# Reading a Designed Interface, Change by Change

The target is a zinc ribbon domain-containing protein from Streptomycetaceae, and the binder is a 78-residue minibinder.

Target sequence: MSAVDAVDAVSVPGAGGAVAALEAPPVPCPLCRVPADPVTLRCPSCREDLSVLFRLRYAGRIDYNRALEALAAGEGPLALGLLHRAVAAEPGLRPARDLLESLGGAGPEGGEPVGREGDTP

Starting binder, the first current lead: NEEEELKREAKELIKEFEEFLARHPSIVSSIVKEHLETAVKMFFSGKISARLMMAIIKELAKFLMEKTGFEELKKFAQ

This is the structural model for those sequences.
Amino acid sequence: MSAVDAVDAVSVPGAGGAVAALEAPPVPCPLCRVPADPVTLRCPSCREDLSVLFRLRYAGRIDYNRALEALAAGEGPLALGLLHRAVAAEPGLRPARDLLESLGGAGPEGGEPVGREGDTP
Amino acid sequence: NEEEELKREAKELIKEFEEFLARHPSIVSSIVKEHLETAVKMFFSGKISARLMMAIIKELAKFLMEKTGFEELKKFAQ
Repeated sequence: MSAVDAVDAVSVPGAGGAVAALEAPPVPCPLCRVPADPVTLRCPSCREDLSVLFRLRYAGRIDYNRALEALAAGEGPLALGLLHRAVAAEPGLRPARDLLESLGGAGPEGGEPVGREGDTP
Repeated sequence: NEEEELKREAKELIKEFEEFLARHPSIVSSIVKEHLETAVKMFFSGKISARLMMAIIKELAKFLMEKTGFEELKKFAQ
């Protein structure tokens, strides 16, 4: 896990630190049971284009990573929209929910706890 | 022949799934509509096989079933 220092980290105002992009490992080909090529998203065995399965499996993470890119580019409204989409696609994606909460509650005094602190899985 | 038979099975499954979604608009997410449309276009243009097209429908049905709990989706998700 030493690859963390190579992760695309983004500084987020109000969050007090950098956040890292989420990994989206290649999906296994449902026909050949081998992982897709990580660049082309094709099965190396049968050459099927697995891009739809990849996008479906990682819909939340894809939008989350795009949101990090938007924040790095200074595009706050775009990032918020992408984070809402990420949470809608993957409600259990804690990094997306935490980031969305951080951006929505950025006001210092107005940043009172949102009241969910005891709600752990 | 076998290839023609698989293509017919995929076309029938696409039609059944699309008709099912049309009858139940309240459970259909934009993510599923978008990905189904993309996969169908790829299948008819020859970019993915009939077997992969049917596997994608299975995965879309699983995705919807997990989000909605709509048990009738099991016939597509098995």

All structures and binding outcomes below are computed, none is measured, and whether any of these designs really binds is unknown.

## Trial 1

Three changes are made together in the binder: His35→Phe, Met42→Ser and Ser49→Asn. On helix 2, His35 packs against the target's Val52, Arg55 and Leu56, and Met42 against its Asp49. In the loop, Ser49 hydrogen-bonds to the target's Glu48 through both backbone and side chain. How does the new binder compare with the current lead in binding the target?

Prediction: It binds far worse, so the lead stays. The model finds no dependable placement for the variant, leaving no new contacts to read. Serine is much smaller than methionine, which may cost contact at position 42, but the three effects cannot be separated.

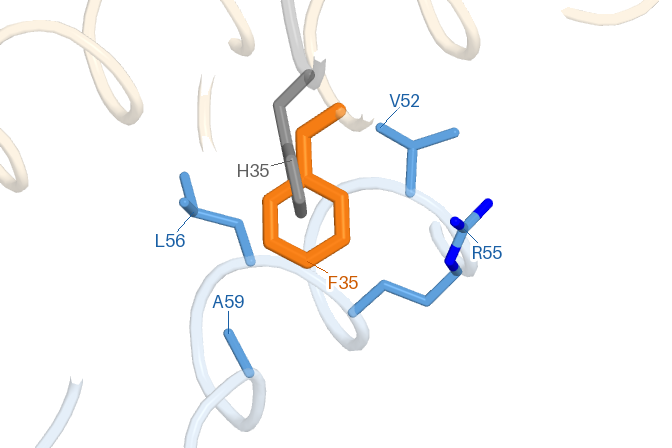
Close-up of His35→Phe, old side chain gray and new one orange, with the target's Val52, Arg55, Leu56 and Ala59 in blue. Dashes in these pictures mark polar contacts in a single prediction; some don't hold up in repeat predictions, and the text doesn't count them.

## Trial 2

The changes are His35→Trp, Leu52→Tyr and Glu59→Gln. His35 sits as before against the target's Val52, Arg55 and Leu56. On helix 3, Leu52 packs on the target's Pro30, Glu48 and Leu50, and Glu59 on its Leu53. Do these changes make this a weaker binder of the target?

Prediction: Yes, far weaker, and the lead is kept. Again no trustworthy pose emerges. Tryptophan is much bulkier than histidine and may fit poorly at position 35, though either of the other changes could share the blame.

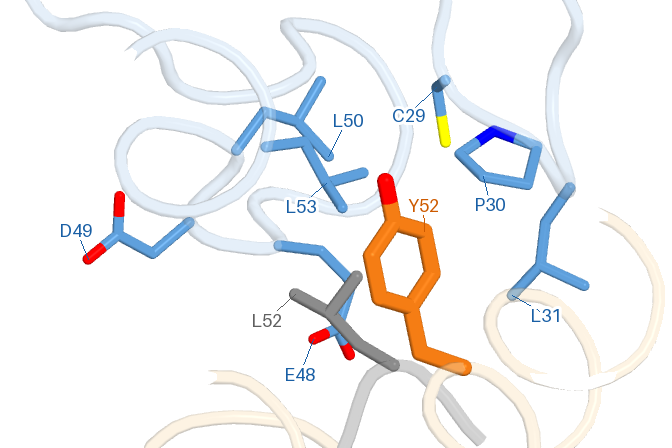
Close-up of Leu52→Tyr, with the target's Cys29, Pro30, Leu31, Glu48, Asp49, Leu50 and Leu53 drawn.

## Trial 3

Consider Glu12→Arg, His35→Leu and Lys67→Arg in the binder. Glu12, on helix 1, has no steady contact with the target. His35 packs on the target's Val52, Arg55 and Leu56, while Lys67, on helix 3, only grazes its Ala89. Are the changes worth making?

Prediction: Probably, yes. A plain gain in binding is expected, and this variant becomes the current lead. Leu35 keeps all three of histidine's contacts, and Arg67 hydrogen-bonds to the backbone of the target's Ala89. Binder Glu34 gains a salt bridge with the target's Arg55, while Ile31 loses Ala89. Leucine's greasy side chain probably suits Val52 and Leu56, but the gain belongs to the set.

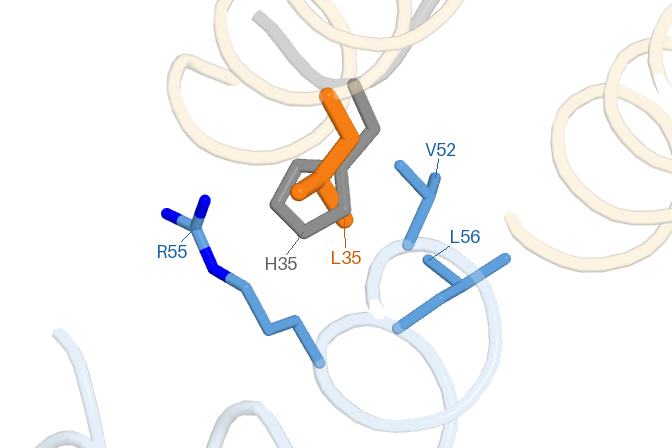
Close-up of His35→Leu, with the target's Val52, Arg55 and Leu56 drawn.

## Trial 4

Now the current lead receives Ala39→Gln, Ser49→Thr and Phe63→Tyr. Ala39 packs on the target's Val52 from helix 2, Ser49 makes its two kinds of hydrogen bond to the target's Glu48, and Phe63 packs on the target's Leu56 from helix 3. For binding, is this variant an upgrade or a downgrade?

Prediction: A downgrade, and a large one; the lead is unchanged. The model cannot place this variant with confidence. Glutamine is larger and more polar than alanine, which may suit Val52 poorly, but nothing here isolates that change from the other two.

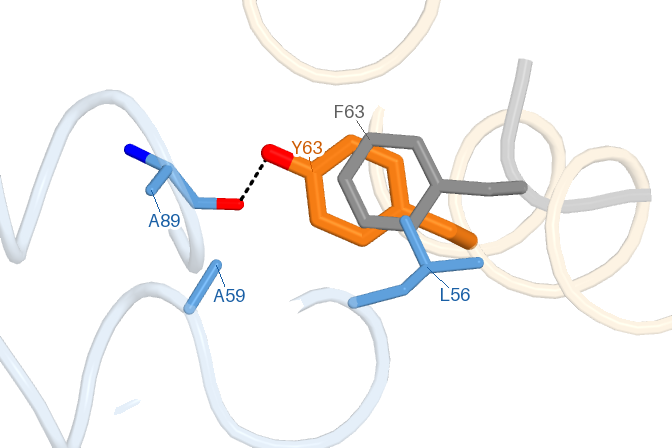
Close-up of Phe63→Tyr, with the target's Leu56, Ala59 and Ala89 drawn.

## Trial 5

The changes are Leu35→Asp, Leu60→Tyr and Phe63→Val. In the binder, Leu35 covers the target's Val52, Arg55 and Leu56; Leu60 and Phe63, both on helix 3, pack on that same Leu56. Does the combination damage binding to the target?

Prediction: It does; binding suffers, and the lead stands. Asp35 forms a salt bridge with the target's Arg55 but gives up Val52 and Leu56. Tyr60 still packs on Leu56, whereas the smaller Val63 loses it. Binder Glu59 gains contacts with the target's Leu56 and Arg57, and Ile31 reaches Arg85, while Glu34 loses Arg55. The new charge pairs probably don't repay the lost greasy contact.

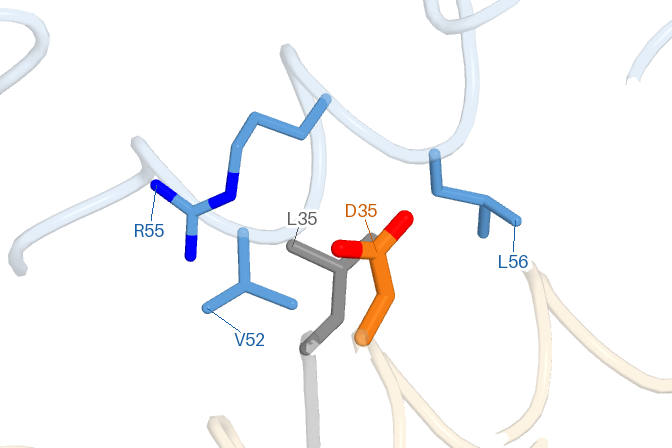
Close-up of Leu35→Asp, with the target's Val52, Arg55 and Leu56 drawn.

## Trial 6

One binder residue changes: Leu36→Phe. Leu36 lies on helix 2, beside the important-looking contacts of position 35, but has no steady contact with the target itself. How does the variant compare with the current lead in binding?

Prediction: It binds comparably, so the lead is retained. Phe36 makes no steady target contact either. Since neither side chain takes part in the interface, it is unsurprising that the extra bulk and the aromatic ring have little predicted effect.

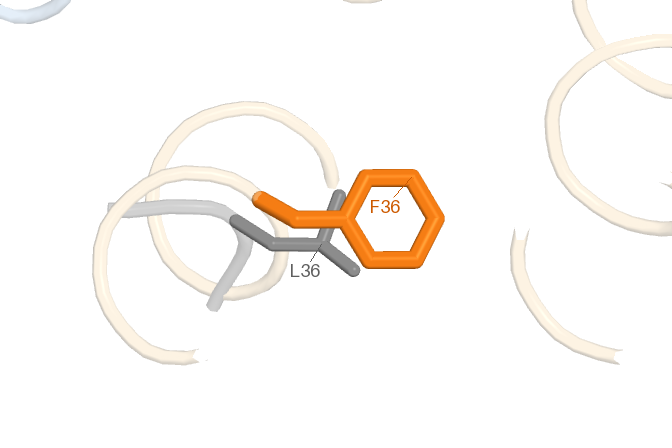
Close-up of Leu36→Phe, with no target residue close enough to be drawn.

## Trial 7

The single change is Ile27→Thr, near the start of the binder's helix 2. Ile27 has no steady contact with the target. Does replacing it make this a weaker binder?

Prediction: No, a much stronger one, and it becomes the current lead. Thr27 now packs on the target's Arg85 and Ala88. Nearby, binder Val28 gains Ala88, and Ile31 gains Arg85 and Ala89; Glu34 gives up its salt bridge with the target's Arg55. Threonine is smaller and more polar than isoleucine, which may let this end of the helix settle against the target. Here the gain does belong to one change.

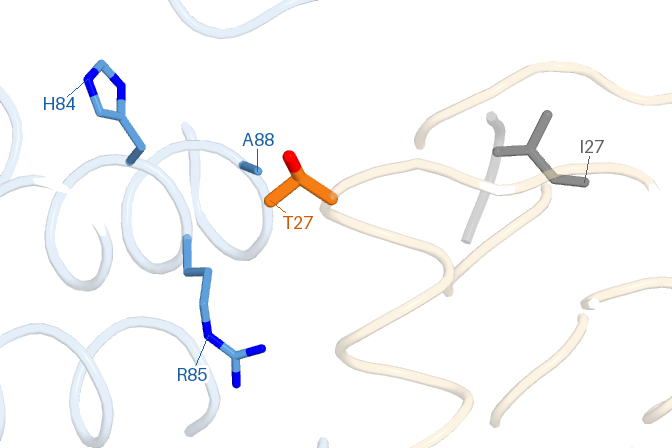
Close-up of Ile27→Thr, the old binder laid onto the new pose, with the target's His84, Arg85 and Ala88 drawn.

## Trial 8

Thinking about Leu52→Phe for the binder: is it worth it? Leu52, on helix 3, packs on the target's Pro30, Glu48 and Leu50.

Prediction: Not for binding; no real difference is expected, and the lead stays. Phe52 keeps those contacts and adds the target's Leu31, Asp49 and Leu53, while binder Ile56 loses its Val52 contact. The larger ring touches more of the target, but the loss next door may offset it.

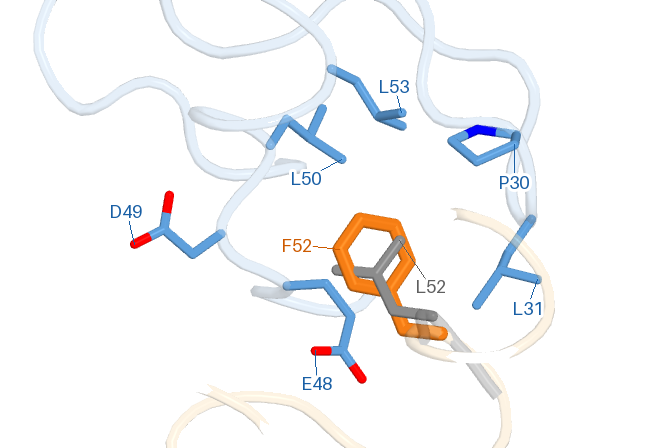
Close-up of Leu52→Phe, with the target's Pro30, Leu31, Glu48, Asp49, Leu50 and Leu53 drawn.

## Trial 9

The binder changes at Ser49→Asp, Arg51→Lys and Phe63→Ile. Ser49 hydrogen-bonds to the target's Glu48, Arg51 packs on its Leu31, and Phe63 now packs on both its Leu56 and Ala89. Is the variant an upgrade or a downgrade for binding?

Prediction: A downgrade, by a wide margin; the lead survives. No reliable pose is found. Asp49 would bring a negative charge up to the target's negative Glu48, a likely source of repulsion, though the other two changes may contribute.

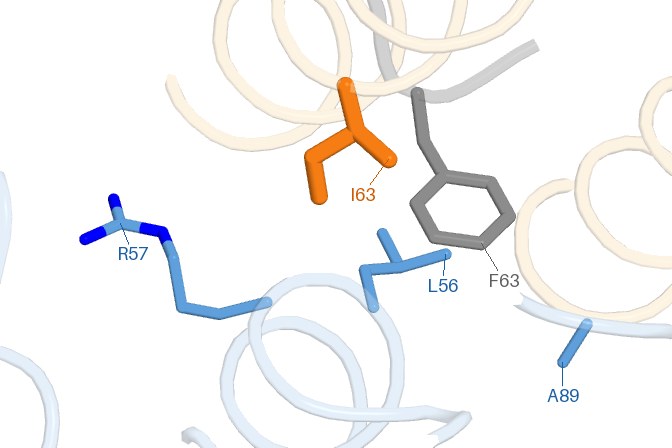
Close-up of Phe63→Ile, with the target's Leu56, Arg57 and Ala89 drawn.

## Trial 10

Next come Ile31→Val, Ala55→Val and Phe63→Lys. Binder Ile31 packs on the target's Arg85 and Ala89, Ala55 on its Pro30, and Phe63 on its Leu56 and Ala89. Do these changes damage binding?

Prediction: They do; binding falls, and the lead is unchanged. Val31 merely brushes the target's Ala59 and Ala89. Val55 keeps Pro30, and Lys63 keeps Leu56 but not Ala89. Thr27 and Val28 lose their target contacts, while Arg67 turns to the backbone of Ala88 and to Pro91. Valine's shorter side chain may loosen this end of the interface, but the changes came together.

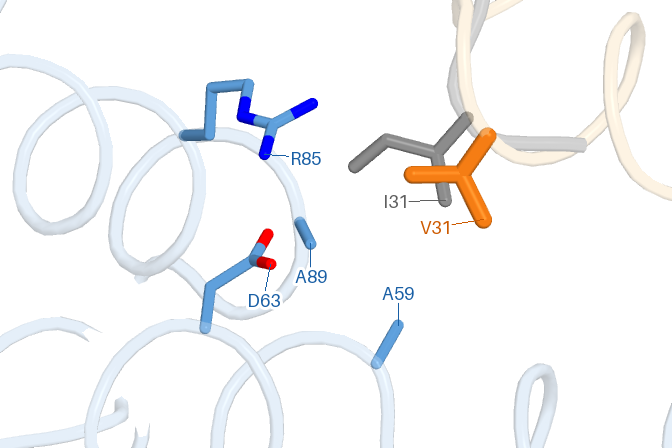
Close-up of Ile31→Val, with the target's Ala59, Asp63, Arg85 and Ala89 drawn.

## Trial 11

Lys47→Leu is tried alone. Lys47 sits in the binder's loop and only skims the target's Glu48 and Asp49. How does the variant compare with the current lead?

Prediction: It binds about equally well, and the lead stays. Leu47 skims the same two residues. A positive lysine near two acids sounds useful, but the contact is so slight that losing the charge probably matters little.

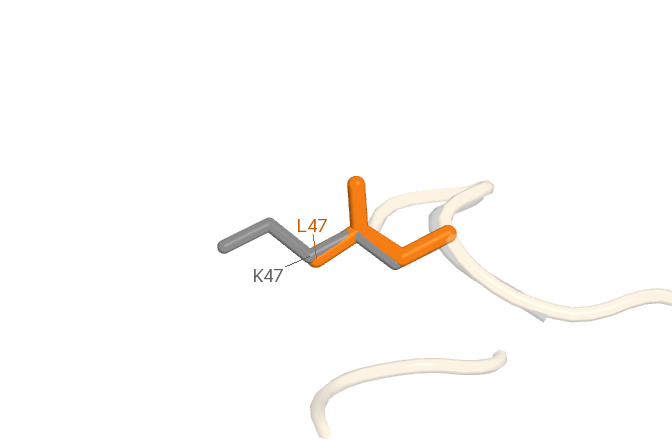
Close-up of Lys47→Leu, with no target residue close enough to be drawn.

## Trial 12

Leu52→Met returns to the helix 3 position that packs on the target's Pro30, Glu48 and Leu50. Does it make the binder weaker?

Prediction: No, binding is essentially unchanged, and the lead is kept. Met52 holds all three contacts and adds the target's Leu31; elsewhere, binder Ser30 gains a hydrogen bond to Arg85. Methionine is greasy like leucine, which probably explains why the swap is tolerated. The added contacts bring no clear predicted benefit.

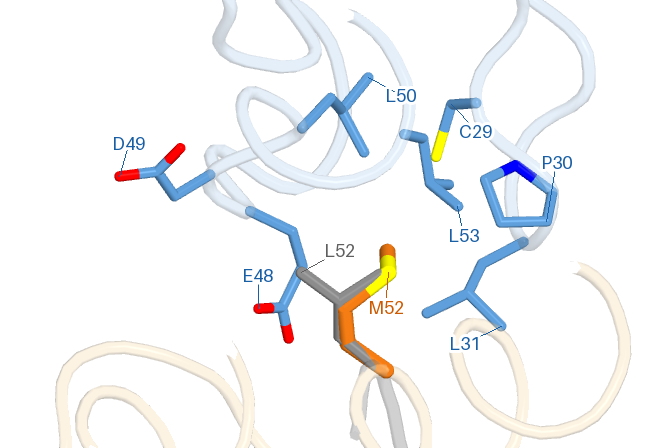
Close-up of Leu52→Met, with the target's Cys29, Pro30, Leu31, Glu48, Asp49, Leu50 and Leu53 drawn.

## Trial 13

Three helix 2 changes come together: Val28→Ile, Glu34→Leu and Leu35→Phe. In the current lead, Val28 packs on the target's Ala88, Glu34 forms a salt bridge with its Arg85, and Leu35 packs on its Val52, Arg55 and Leu56. Worth making?

Prediction: Probably not; binding is expected to drop sharply, and the lead stays. Phe35 keeps all its contacts, but Ile28 barely meets Ala88 and Leu34 touches nothing steadily. Thr27 loses Arg85 and Ala88, and Ile31 loses Ala89. Uncharged Leu34 cannot pair with Arg85, a plausible part of the loss.

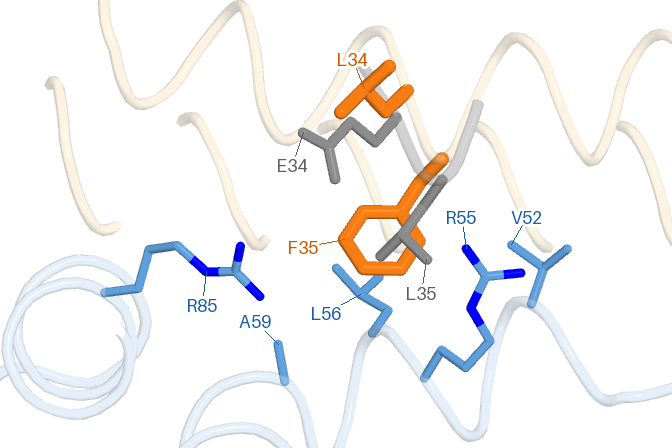
Close-up of Glu34→Leu and Leu35→Phe, with the target's Val52, Arg55, Leu56, Ala59 and Arg85 drawn.

## Trial 14

The binder takes Ile31→Phe, Thr68→Tyr and Phe70→Glu. Ile31 packs on the target's Arg85 and Ala89; Thr68, on helix 3, and Phe70, in a loop, have no steady target contact. Upgrade or downgrade?

Prediction: A severe downgrade; the lead remains. Phe31 shifts to the target's Leu56 and Ala59, and Thr27 and Val28 lose their contacts. Positions 68 and 70 still touch nothing steadily. Phenylalanine may be too large to sit where isoleucine did, though the other changes are not ruled out.

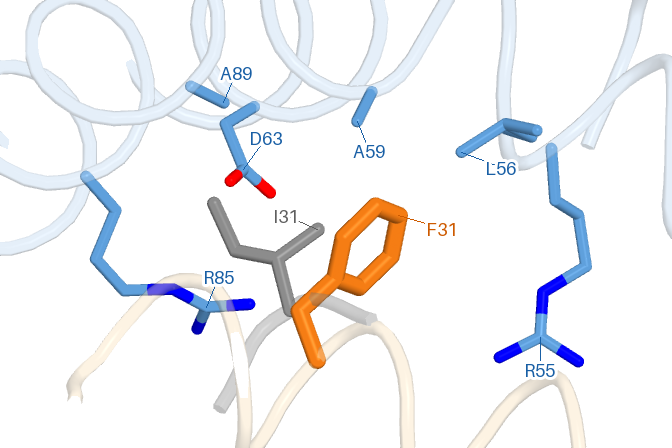
Close-up of Ile31→Phe, with the target's Arg55, Leu56, Ala59, Asp63, Arg85 and Ala89 drawn.

## Trial 15

The changes are Thr38→Asp, Ile56→Val and Leu60→Tyr. Binder Thr38 packs on the target's Val52, Ile56 on its Val52 and Leu53, and Leu60 on its Leu56. Is binding damaged?

Prediction: It isn't; binding holds roughly steady, and the lead stays. Asp38 leaves Val52 for a salt bridge with the target's Arg55. Val56 keeps both contacts, and Tyr60 keeps Leu56 while hydrogen-bonding to the backbone of Val52. Leu35 loses Val52. The new polar contacts may balance what is lost.

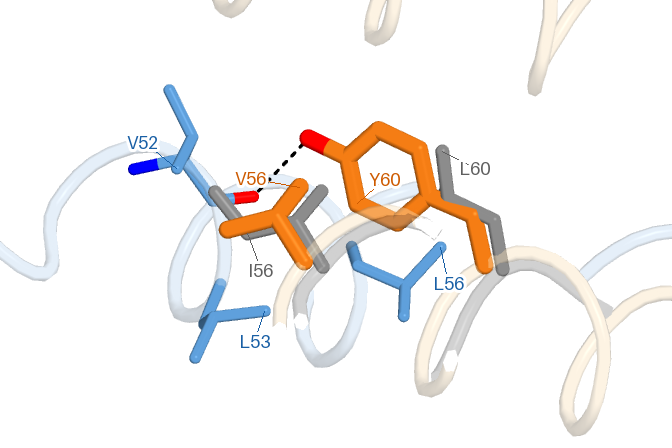
Close-up of Ile56→Val and Leu60→Tyr, with the target's Val52, Leu53 and Leu56 drawn.

## Trial 16

Ile31→Val appears again, now with Phe63→Asp and Arg67→Gly. Ile31 packs on the target's Arg85 and Ala89, Phe63 on its Leu56 and Ala89, and Arg67 hydrogen-bonds to the backbone of Ala89. How does this binder compare with the current lead?

Prediction: It binds far worse, and the lead holds. Val31 touches Ala59 and Ala89 but not Arg85; Asp63 keeps only Leu56; Gly67, with no side chain to offer, loses its hydrogen bond. Thr27 and Val28 also let go, although Glu34 regains Arg55. The likely cause is combined loss around Ala89.

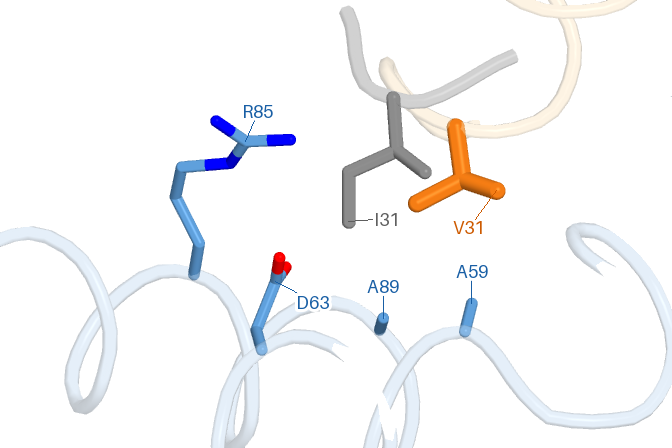
Close-up of Ile31→Val, with the target's Ala59, Asp63, Arg85 and Ala89 drawn.

## Trial 17

The binder changes at Val28→Tyr, Phe63→Lys and Arg67→Met. Val28 packs on the target's Ala88, Phe63 on its Leu56 and Ala89, and Arg67 hydrogen-bonds to Ala89's backbone. Does this weaken binding?

Prediction: Yes, greatly, so the lead stays. Lys63 keeps Leu56 and hydrogen-bonds to the backbone of Ala89, but Tyr28 and Met67 have no steady contact. Thr27 loses Ala88, Ile31 loses Ala89, and Glu34 loses its salt bridge with Arg85. Tyrosine's bulk at position 28 may disturb its neighbors, though this trial cannot prove it.

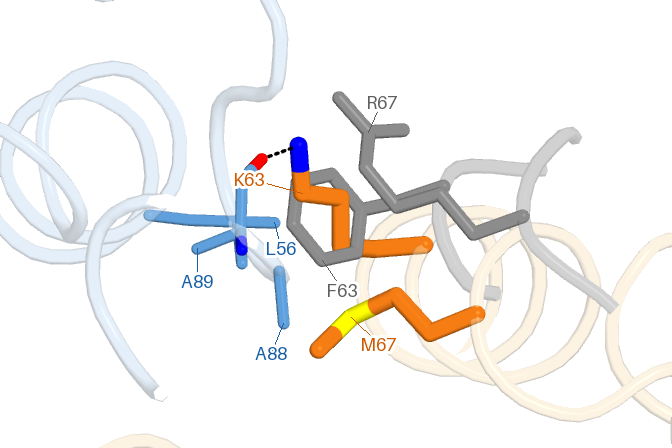
Close-up of Phe63→Lys and Arg67→Met, with the target's Leu56, Ala88 and Ala89 drawn.

## Trial 18

Ile31→Ser is made alone, replacing the side chain that packs on the target's Arg85 and Ala89. Is it worth it?

Prediction: Probably not; binding is expected to fall steeply, and the lead is unchanged. Ser31 has no steady target contact, and Thr27 and Val28 lose theirs too. Serine is small and polar, so it probably cannot replace isoleucine's greasy contact. With no other change present, the loss traces to position 31.

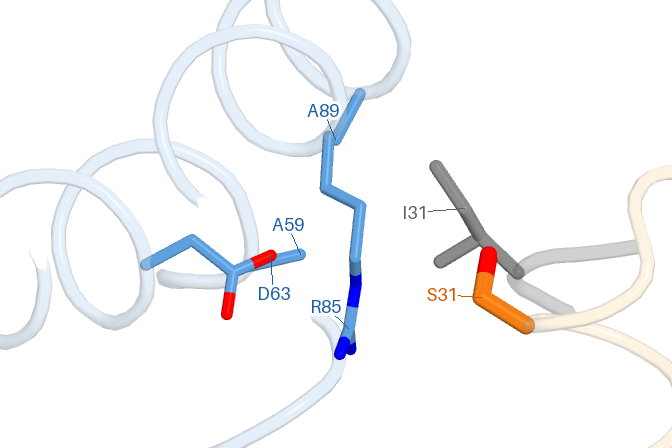
Close-up of Ile31→Ser, with the target's Ala59, Asp63, Arg85 and Ala89 drawn.

## The best design

The overall best is the lead from trial 7, predicted to bind far better than the starting binder. It carries Glu12→Arg, Ile27→Thr, His35→Leu and Lys67→Arg.

Final binder: NEEEELKREAKRLIKEFEEFLARHPSTVSSIVKELLETAVKMFFSGKISARLMMAIIKELAKFLMERTGFEELKKFAQ

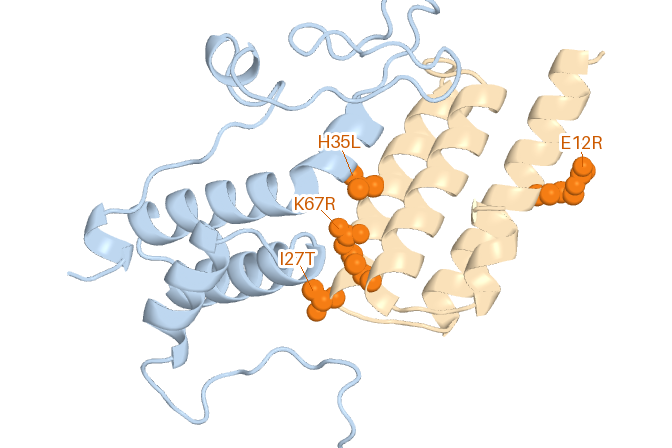
The whole final complex, target pale blue and binder pale orange, with side chains that differ from the start as orange spheres.

## What this target wants from a binder

The predictions favor a helix 2 that begins with a close fit against the target's Arg85, Ala88 and Ala89. Thr27 and Ile31 have the clearest support, each from a change made alone: small, polar threonine at 27, and greasy isoleucine at 31. Serine at 31 is best avoided; valine and phenylalanine there also lose, but only in company. Val28 and Glu34 appear to help, with less certainty.

Further along, leucine at 35 suits the target's Val52, Arg55 and Leu56. Aspartate, phenylalanine and tryptophan there all sit in losing sets. On helix 3, position 52 wants a greasy side chain, and leucine, methionine and phenylalanine serve about equally well. Phe63 and Arg67 look worth keeping near Leu56 and Ala89, since every set that replaces either one in the lead loses, though neither is tested alone. The same caution applies to Ser49 beside Glu48.

More contacts do not guarantee a better prediction, as Leu52→Phe shows, and positions 36 and 47 seem free to vary.